# Mutational analysis of a minibinder against an Alicyclobacillus arsenate reductase-related protein

The target was an arsenate reductase-related protein from Alicyclobacillus.

Target sequence: MYSLYHLYGYRRCSTCRNAQAFLERLGADVSFHDIVEHPPDVATLHTWLEAVGGDIRSLVNTRGEVYRRRGLKEVAWPVDTWLEEMHRDGKLIRRPVLVTPSERVIVGFDEAAYRDAVAEEQAP

Starting binder sequence: QPLQQLPPRERRRVLRYARIIVKYGKDPRYMRAYLRYLAQMGMPRYMRRAVVREARRLRRLARRRQ

Predicted structure:
Amino acid sequence: MYSLYHLYGYRRCSTCRNAQAFLERLGADVSFHDIVEHPPDVATLHTWLEAVGGDIRSLVNTRGEVYRRRGLKEVAWPVDTWLEEMHRDGKLIRRPVLVTPSERVIVGFDEAAYRDAVAEEQAP
Amino acid sequence: QPLQQLPPRERRRVLRYARIIVKYGKDPRYMRAYLRYLAQMGMPRYMRRAVVREARRLRRLARRRQ
Repeated sequence: MYSLYHLYGYRRCSTCRNAQAFLERLGADVSFHDIVEHPPDVATLHTWLEAVGGDIRSLVNTRGEVYRRRGLKEVAWPVDTWLEEMHRDGKLIRRPVLVTPSERVIVGFDEAAYRDAVAEEQAP
Repeated sequence: QPLQQLPPRERRRVLRYARIIVKYGKDPRYMRAYLRYLAQMGMPRYMRRAVVREARRLRRLARRRQ
């Protein structure tokens, strides 16, 4: 059984493409999931939310056009509302999100974190 | 298969997801989505069933403490 990495992102996002290329250079077998074409369902988002300690703002793409145009800095939405909006529009989700074979979740492209995660998966 | 009879790595994986379901998945409509997610992550059926059973058990315990 091989170890499959899951990379969630947007195919037009250069950071997401760079993250995938970086993982592949490290020898990772990567399955890419486009979150704009197929927004993650709420169950997937719950697993990511738990990985960031329940901090919903850690999952929000606050640098994105959607966040700015909709004035989302000023909203006080409950977590469930944020998750529903993310399911409706994957551009609201911070990207990329890496899920390793051992199901570690890394939000954002961080080369050192990616290198450490790949090394952990290869350790005996 | 009973939870205690699972290898420790499998038992931890089942417990992790059962707790996520209880913490965030209060709406029963989400259960199908969790099962799809776990299947996508490669979790075998016997473990997915264990996740569901453990989530139900934890919900029952939580209600008794309220």

All structures and effects on binding described here were predicted by computation, and none was measured.

## 1. Y37W

The binder mutation Y37W scored below the starting design, which remained the running best. On binder helix 2, Y37 had rested against target T44 and T47 and formed a hydrogen bond with T47. Tryptophan kept the packing but lost the bond, suggesting that a larger ring could not make up for a well-placed polar group.

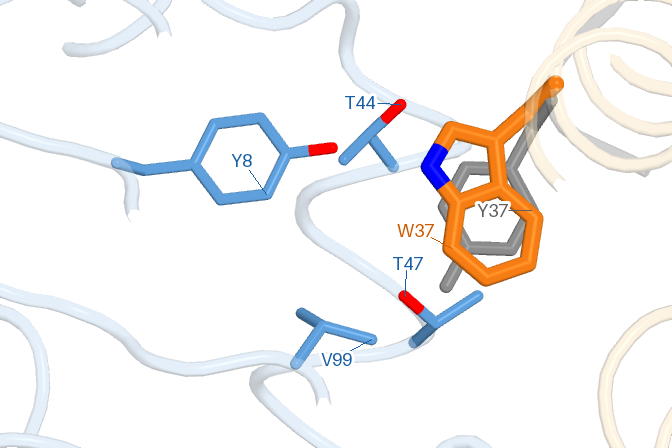
Y37W near target Y8, T44, T47 and V99, with the old side chain in gray, the new one in orange and target residues in blue. These views use one predicted model apiece and draw its polar contacts as dashes; the text goes by what most predictions agree on, which may be fewer bonds.

## 2. Y30F and Y37R

Computed binding fell sharply with Y30F and Y37R, and no reliable placement of the binder was found. Both tyrosines lay on helix 2, Y30 against target V42 and H46, and Y37 against target T44 and T47. The mutations removed a hydroxyl from one and replaced the other with a flexible, charged chain, but their effects could not be separated.

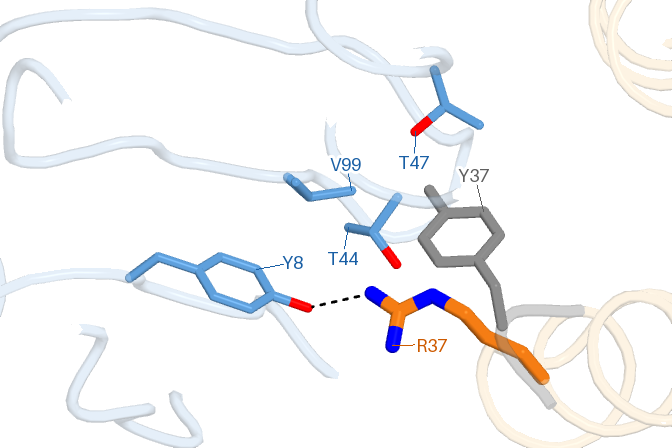
Y37R with target Y8, T44, T47 and V99.

## 3. P28G

P28G made the design more likely to bind, by the model, and it became the running best. Neither proline nor glycine at this helix 2 position made a persistent contact with the target, so the contacts did not explain the gain. Glycine may have given the backbone more freedom to settle.

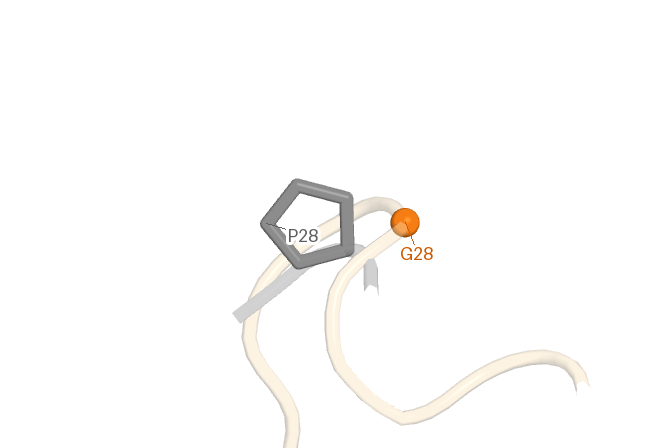
P28G, with no target residue close enough to be drawn.

## 4. K23R and Y30Q

Adding K23R and Y30Q gave a design far inferior to the running best by the score. On helix 1, arginine preserved the salt bridge that lysine had made with target E50, although binder Y24 no longer packed against that glutamate. Glutamine at position 30 only grazed target A43 and H46, whereas tyrosine had lain against V42 and H46. Loss of the ring was a plausible cause, but it was not tested alone.

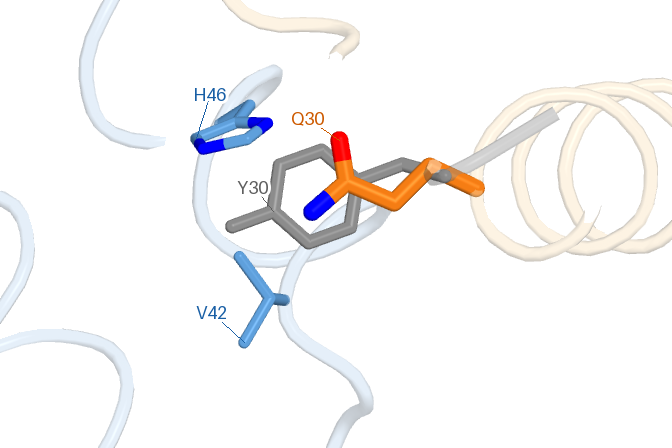
Y30Q with target V42 and H46.

## 5. R13Q, I20V and Y24W

Together, the helix 1 mutations R13Q, I20V and Y24W were predicted to destabilize the complex greatly. Binder R13 had formed a salt bridge with target E103, and I20 had sat against target H46, T47 and E50. Binder Y24 had contacted target H46, L49 and E50, hydrogen-bonding to the last. The variant could not be positioned with confidence, so the lost charge, shorter aliphatic chain and bulkier ring all remained possible causes.

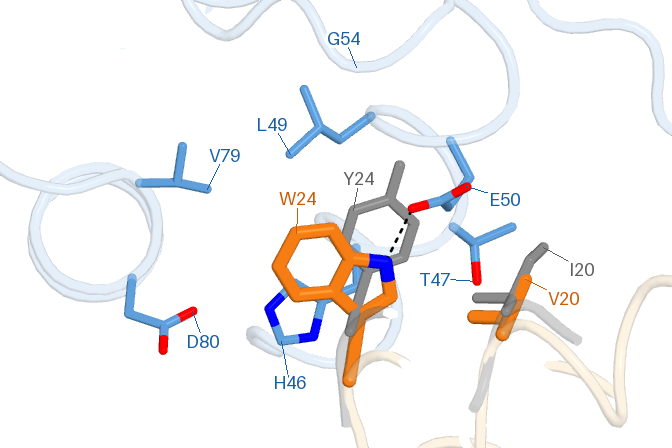
Y24W and I20V with target H46, T47, L49, E50 and nearby residues.

## 6. Y30W and Q40K

With Y30W and Q40K, computed binding went up, and both mutations joined P28G in the running best. Where tyrosine had contacted target V42 and H46, tryptophan lay against A43 and H46 and hydrogen-bonded to H46. Lysine at position 40 packed against target H33, whereas glutamine in the preceding running best had only brushed H6, Y8 and H33.

Elsewhere, binder Y37 gained a hydrogen bond to target W48, and binder M41 reached target V99. Binder Y24 lost its packing with target L49, and binder Y34 lost both its packing and its hydrogen bond with target H46. Position 30 thus appeared to take over as the histidine's polar partner, although neither mutation could be credited alone.

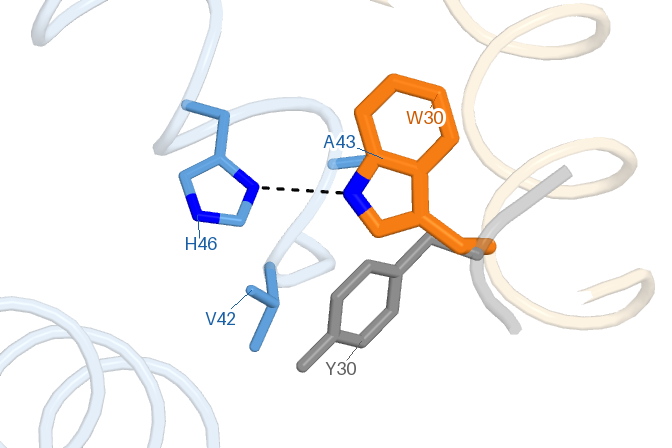
Y30W with target V42, A43 and H46.

## 7. W30Y, Y34M and M47Q

The design carrying W30Y, Y34M and M47Q scored above the running best and replaced it. The restored Y30 kept the packing with target A43 and H46 and the hydrogen bond to H46, so these contacts did not require tryptophan. Binder Y34 had packed only against target A43, while the more flexible methionine also reached T47. Binder position 47, on helix 3, had no lasting target contact before or after.

On helix 1, Y17 gained packing with target T47, and R16 lost its salt bridge with target E103. Fuller coverage of T47 may have helped, but no mutation was isolated.

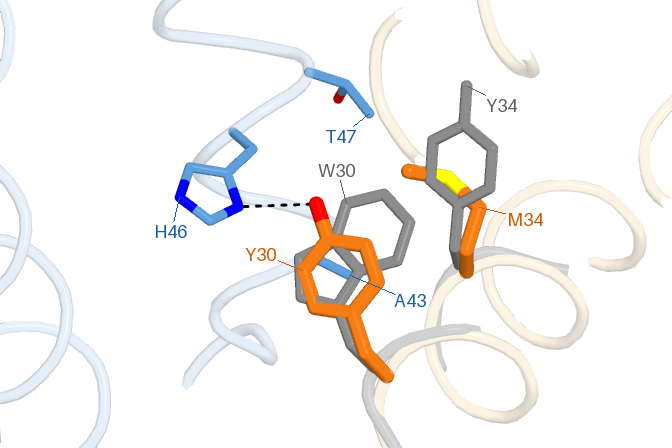
W30Y and Y34M with target A43, H46 and T47.

## 8. Y17F, K23E and M34I

Y17F, K23E and M34I left the design much less likely to bind than the running best, by the model. Phenylalanine retained packing with target T47 and E103 but had no hydroxyl to bond with E103. K23E removed the salt bridge to target E50 and probably introduced charge repulsion, while isoleucine at position 34 reached target A43 but not T47.

Binder Y24 also lost its hold on target E50, as did binder A33 on target D41. Binder R16 formed new contacts with target E50 and the T47 backbone, which apparently did not compensate.

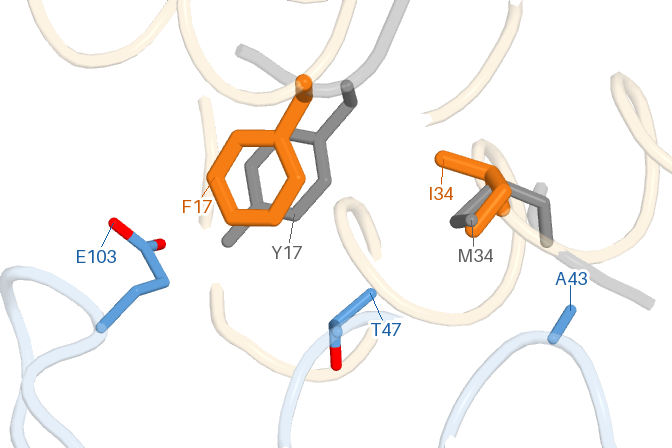
Y17F and M34I with target A43, T47 and E103.

## 9. Y30F and Y37A

A large drop in computed binding followed Y30F and Y37A. Phenylalanine still lay against target A43 and H46 but could not hydrogen-bond to the histidine. Alanine scarcely reached target T44, whereas Y37 had covered T44 and T47 and bonded to W48. Binder A33 and R36 also lost their contacts with target D41, and binder K40 left target H33, although binder M41 gained target E103. The pair seemed to loosen much of helix 2 from the surface.

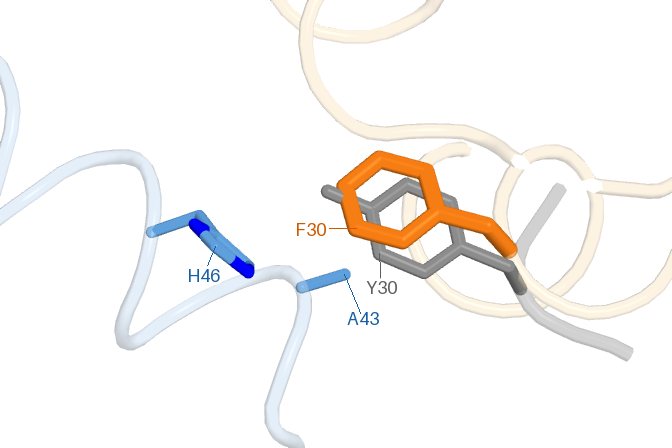
Y30F with target A43 and H46.

## 10. Y37H and K40Q

Y37H with K40Q scored about level with the running best and was not carried forward. Histidine packed against and hydrogen-bonded to target T44, giving up the tyrosine's contacts with T47 and W48. Glutamine kept the packing with target H33 and added a hydrogen bond to it, while binder M41 lost target V99. The new polar contacts may have balanced the losses.

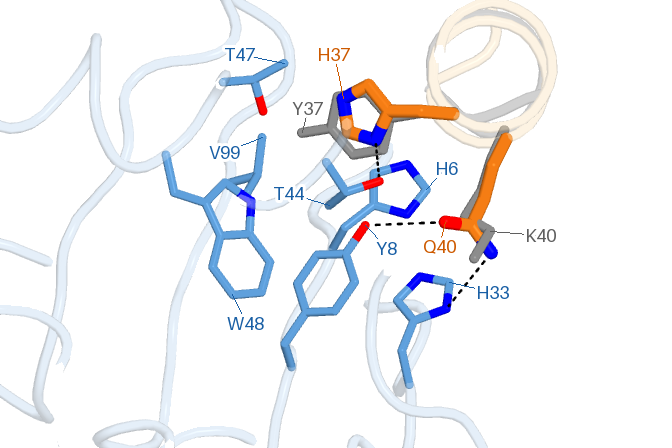
Y37H and K40Q with target H33, T44, T47, W48 and nearby residues.

## 11. Y17R

Y17R was predicted to destabilize the complex relative to the running best. Tyrosine had packed against target T47 and E103 and hydrogen-bonded to E103, whereas arginine made only a salt bridge with E103. Binder R16 also lost its hydrogen bond to that residue's backbone. With binder R13 already paired with E103, another positive charge was probably worth less than the ring's packing.

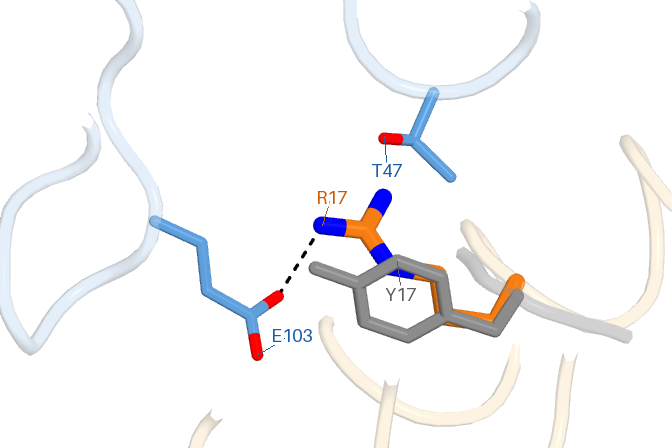
Y17R with target T47 and E103.

## 12. M41H

Computed binding was essentially unchanged by M41H, and the running best was retained. Histidine at this helix 2 position kept the methionine's contacts with target H6 and V99 and added packing and a hydrogen bond with Y8. The cost of removing water from a more polar side chain may have offset these additions.

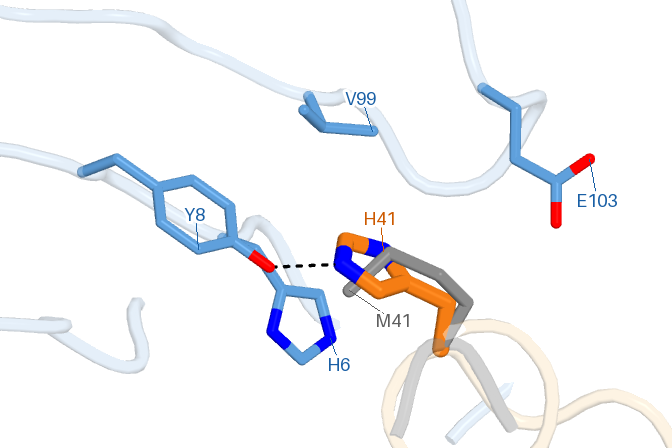
M41H with target H6, Y8, V99 and E103.

## 13. Y30F, A33Y and Y37R

The combination of Y30F, A33Y and Y37R scored far below the running best, and the binder shifted on the target. F30 kept only its packing with target H46, and Y33 met target V42 where alanine had met D41. R37 left target T44, T47 and W48 for a salt bridge with D41.

Binder Y17 lost target E103, and binder M34 lost target T47. New contacts ran from binder R9 to the backbone of target P101 and from binder R16 to target T47 and E103, but they seemed a poor exchange for the original fit.

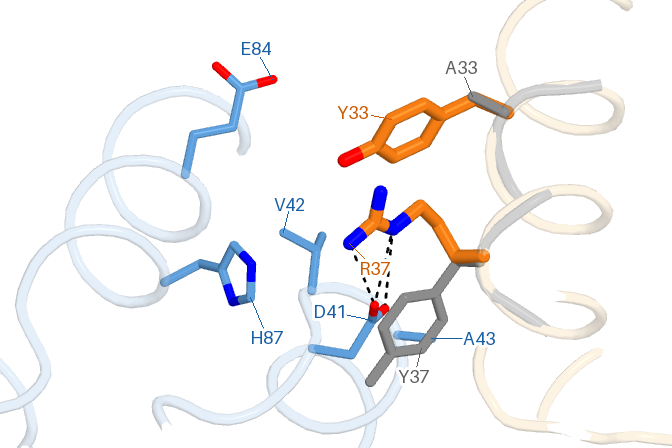
Y37R and A33Y with target D41, V42, A43, E84 and H87, with the old binder laid onto the new pose.

## 14. R13A, Y30M and A33I

By the model, R13A, Y30M and A33I made binding far less likely, and no dependable arrangement of the complex emerged. The mutations removed the charge paired with target E103, replaced the ring bonded to target H46, and enlarged the small side chain facing target D41. Any of these could have contributed.

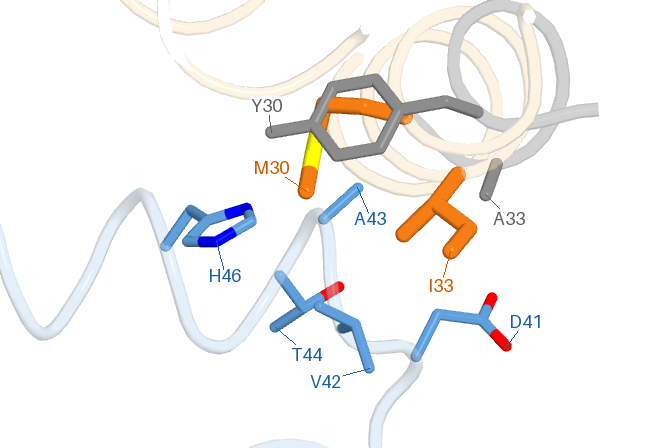
Y30M and A33I with target D41, V42, A43, T44 and H46, with the variant laid onto the earlier design's pose.

## 15. Y37T

Y37T was inferior to the running best by the score. Threonine packed against and hydrogen-bonded to target T44 but fell short of T47 and W48. As in the design containing Y37A, binder A33 and R36 lost target D41, binder K40 lost target H33, and binder M41 gained target E103. A hydrogen bond without a ring therefore seemed insufficient here.

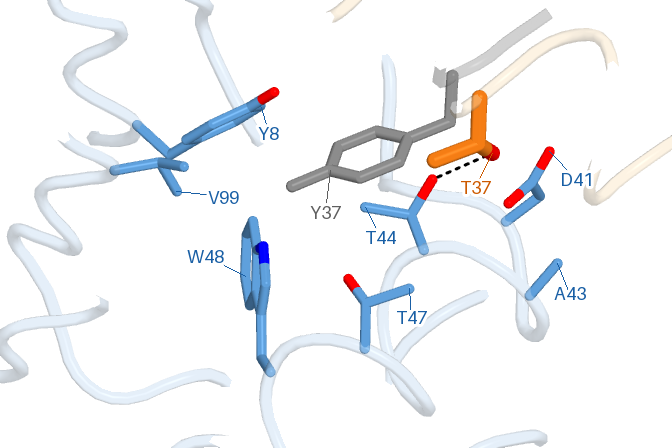
Y37T with target D41, T44, T47, W48 and nearby residues.

## 16. A33Y

On its own, A33Y lowered computed binding. Alanine had fitted against target D41, whereas tyrosine made only glancing contact with D41 and A43. Binder R36 lost its salt bridge with target D41, binder Y37 its hydrogen bond to target W48, and binder M41 its packing with target V99. The bulky ring may have kept helix 2 from seating closely.

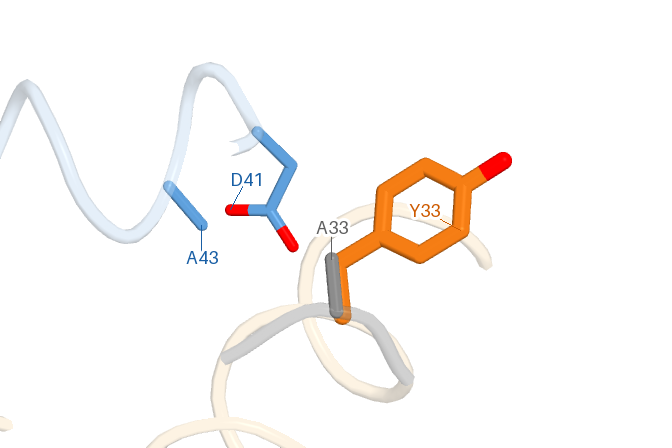
A33Y with target D41 and A43.

## Final design and target preferences

Design 7 was the best overall, differing from the start by P28G, Y34M, Q40K and M47Q. It scored far above the starting design, and its interface was predicted with confidence.

Final binder sequence: QPLQQLPPRERRRVLRYARIIVKYGKDGRYMRAMLRYLAKMGMPRYQRRAVVREARRLRRLARRRQ

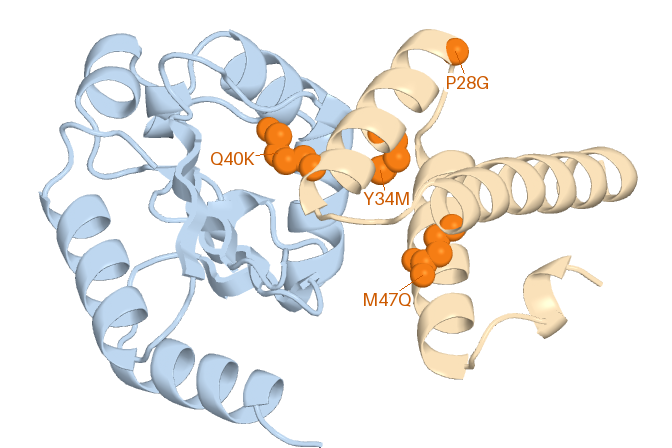
The final complex, with the target in pale blue, the binder in pale orange and side chains that differ from the start as orange spheres.

The predictions favored a binder that packed two helices around target A43, T44, H46 and T47 while pairing positive side chains with the nearby acidic residues. On helix 1, R13, R16 and Y17 engaged target E103, while I20, K23 and Y24 engaged target E50. Tyrosine was preferred to arginine at position 17. Support for R13, I20, K23 and Y24 was less direct, because they were changed only in combinations.

On helix 2, the predictions favored rings able to form hydrogen bonds. Tyrosine or tryptophan suited position 30, facing target H46, while phenylalanine, glutamine and methionine appeared only in poorly scoring combinations. Position 37 favored tyrosine over tryptophan or threonine, and tolerated histidine alongside K40Q. A small residue suited position 33, where it and R36 met target D41. Methionine at 34 covered target A43 and T47, and positions 40 and 41 accepted polar alternatives. Away from the contacts, glycine was preferred to proline at 28.

The changes to avoid, by these predictions, were bulk at binder position 33, loss of the polar rings at 17, 30 and 37, and probably a negative charge facing target E50. New salt bridges did not rescue designs that had given up aromatic packing.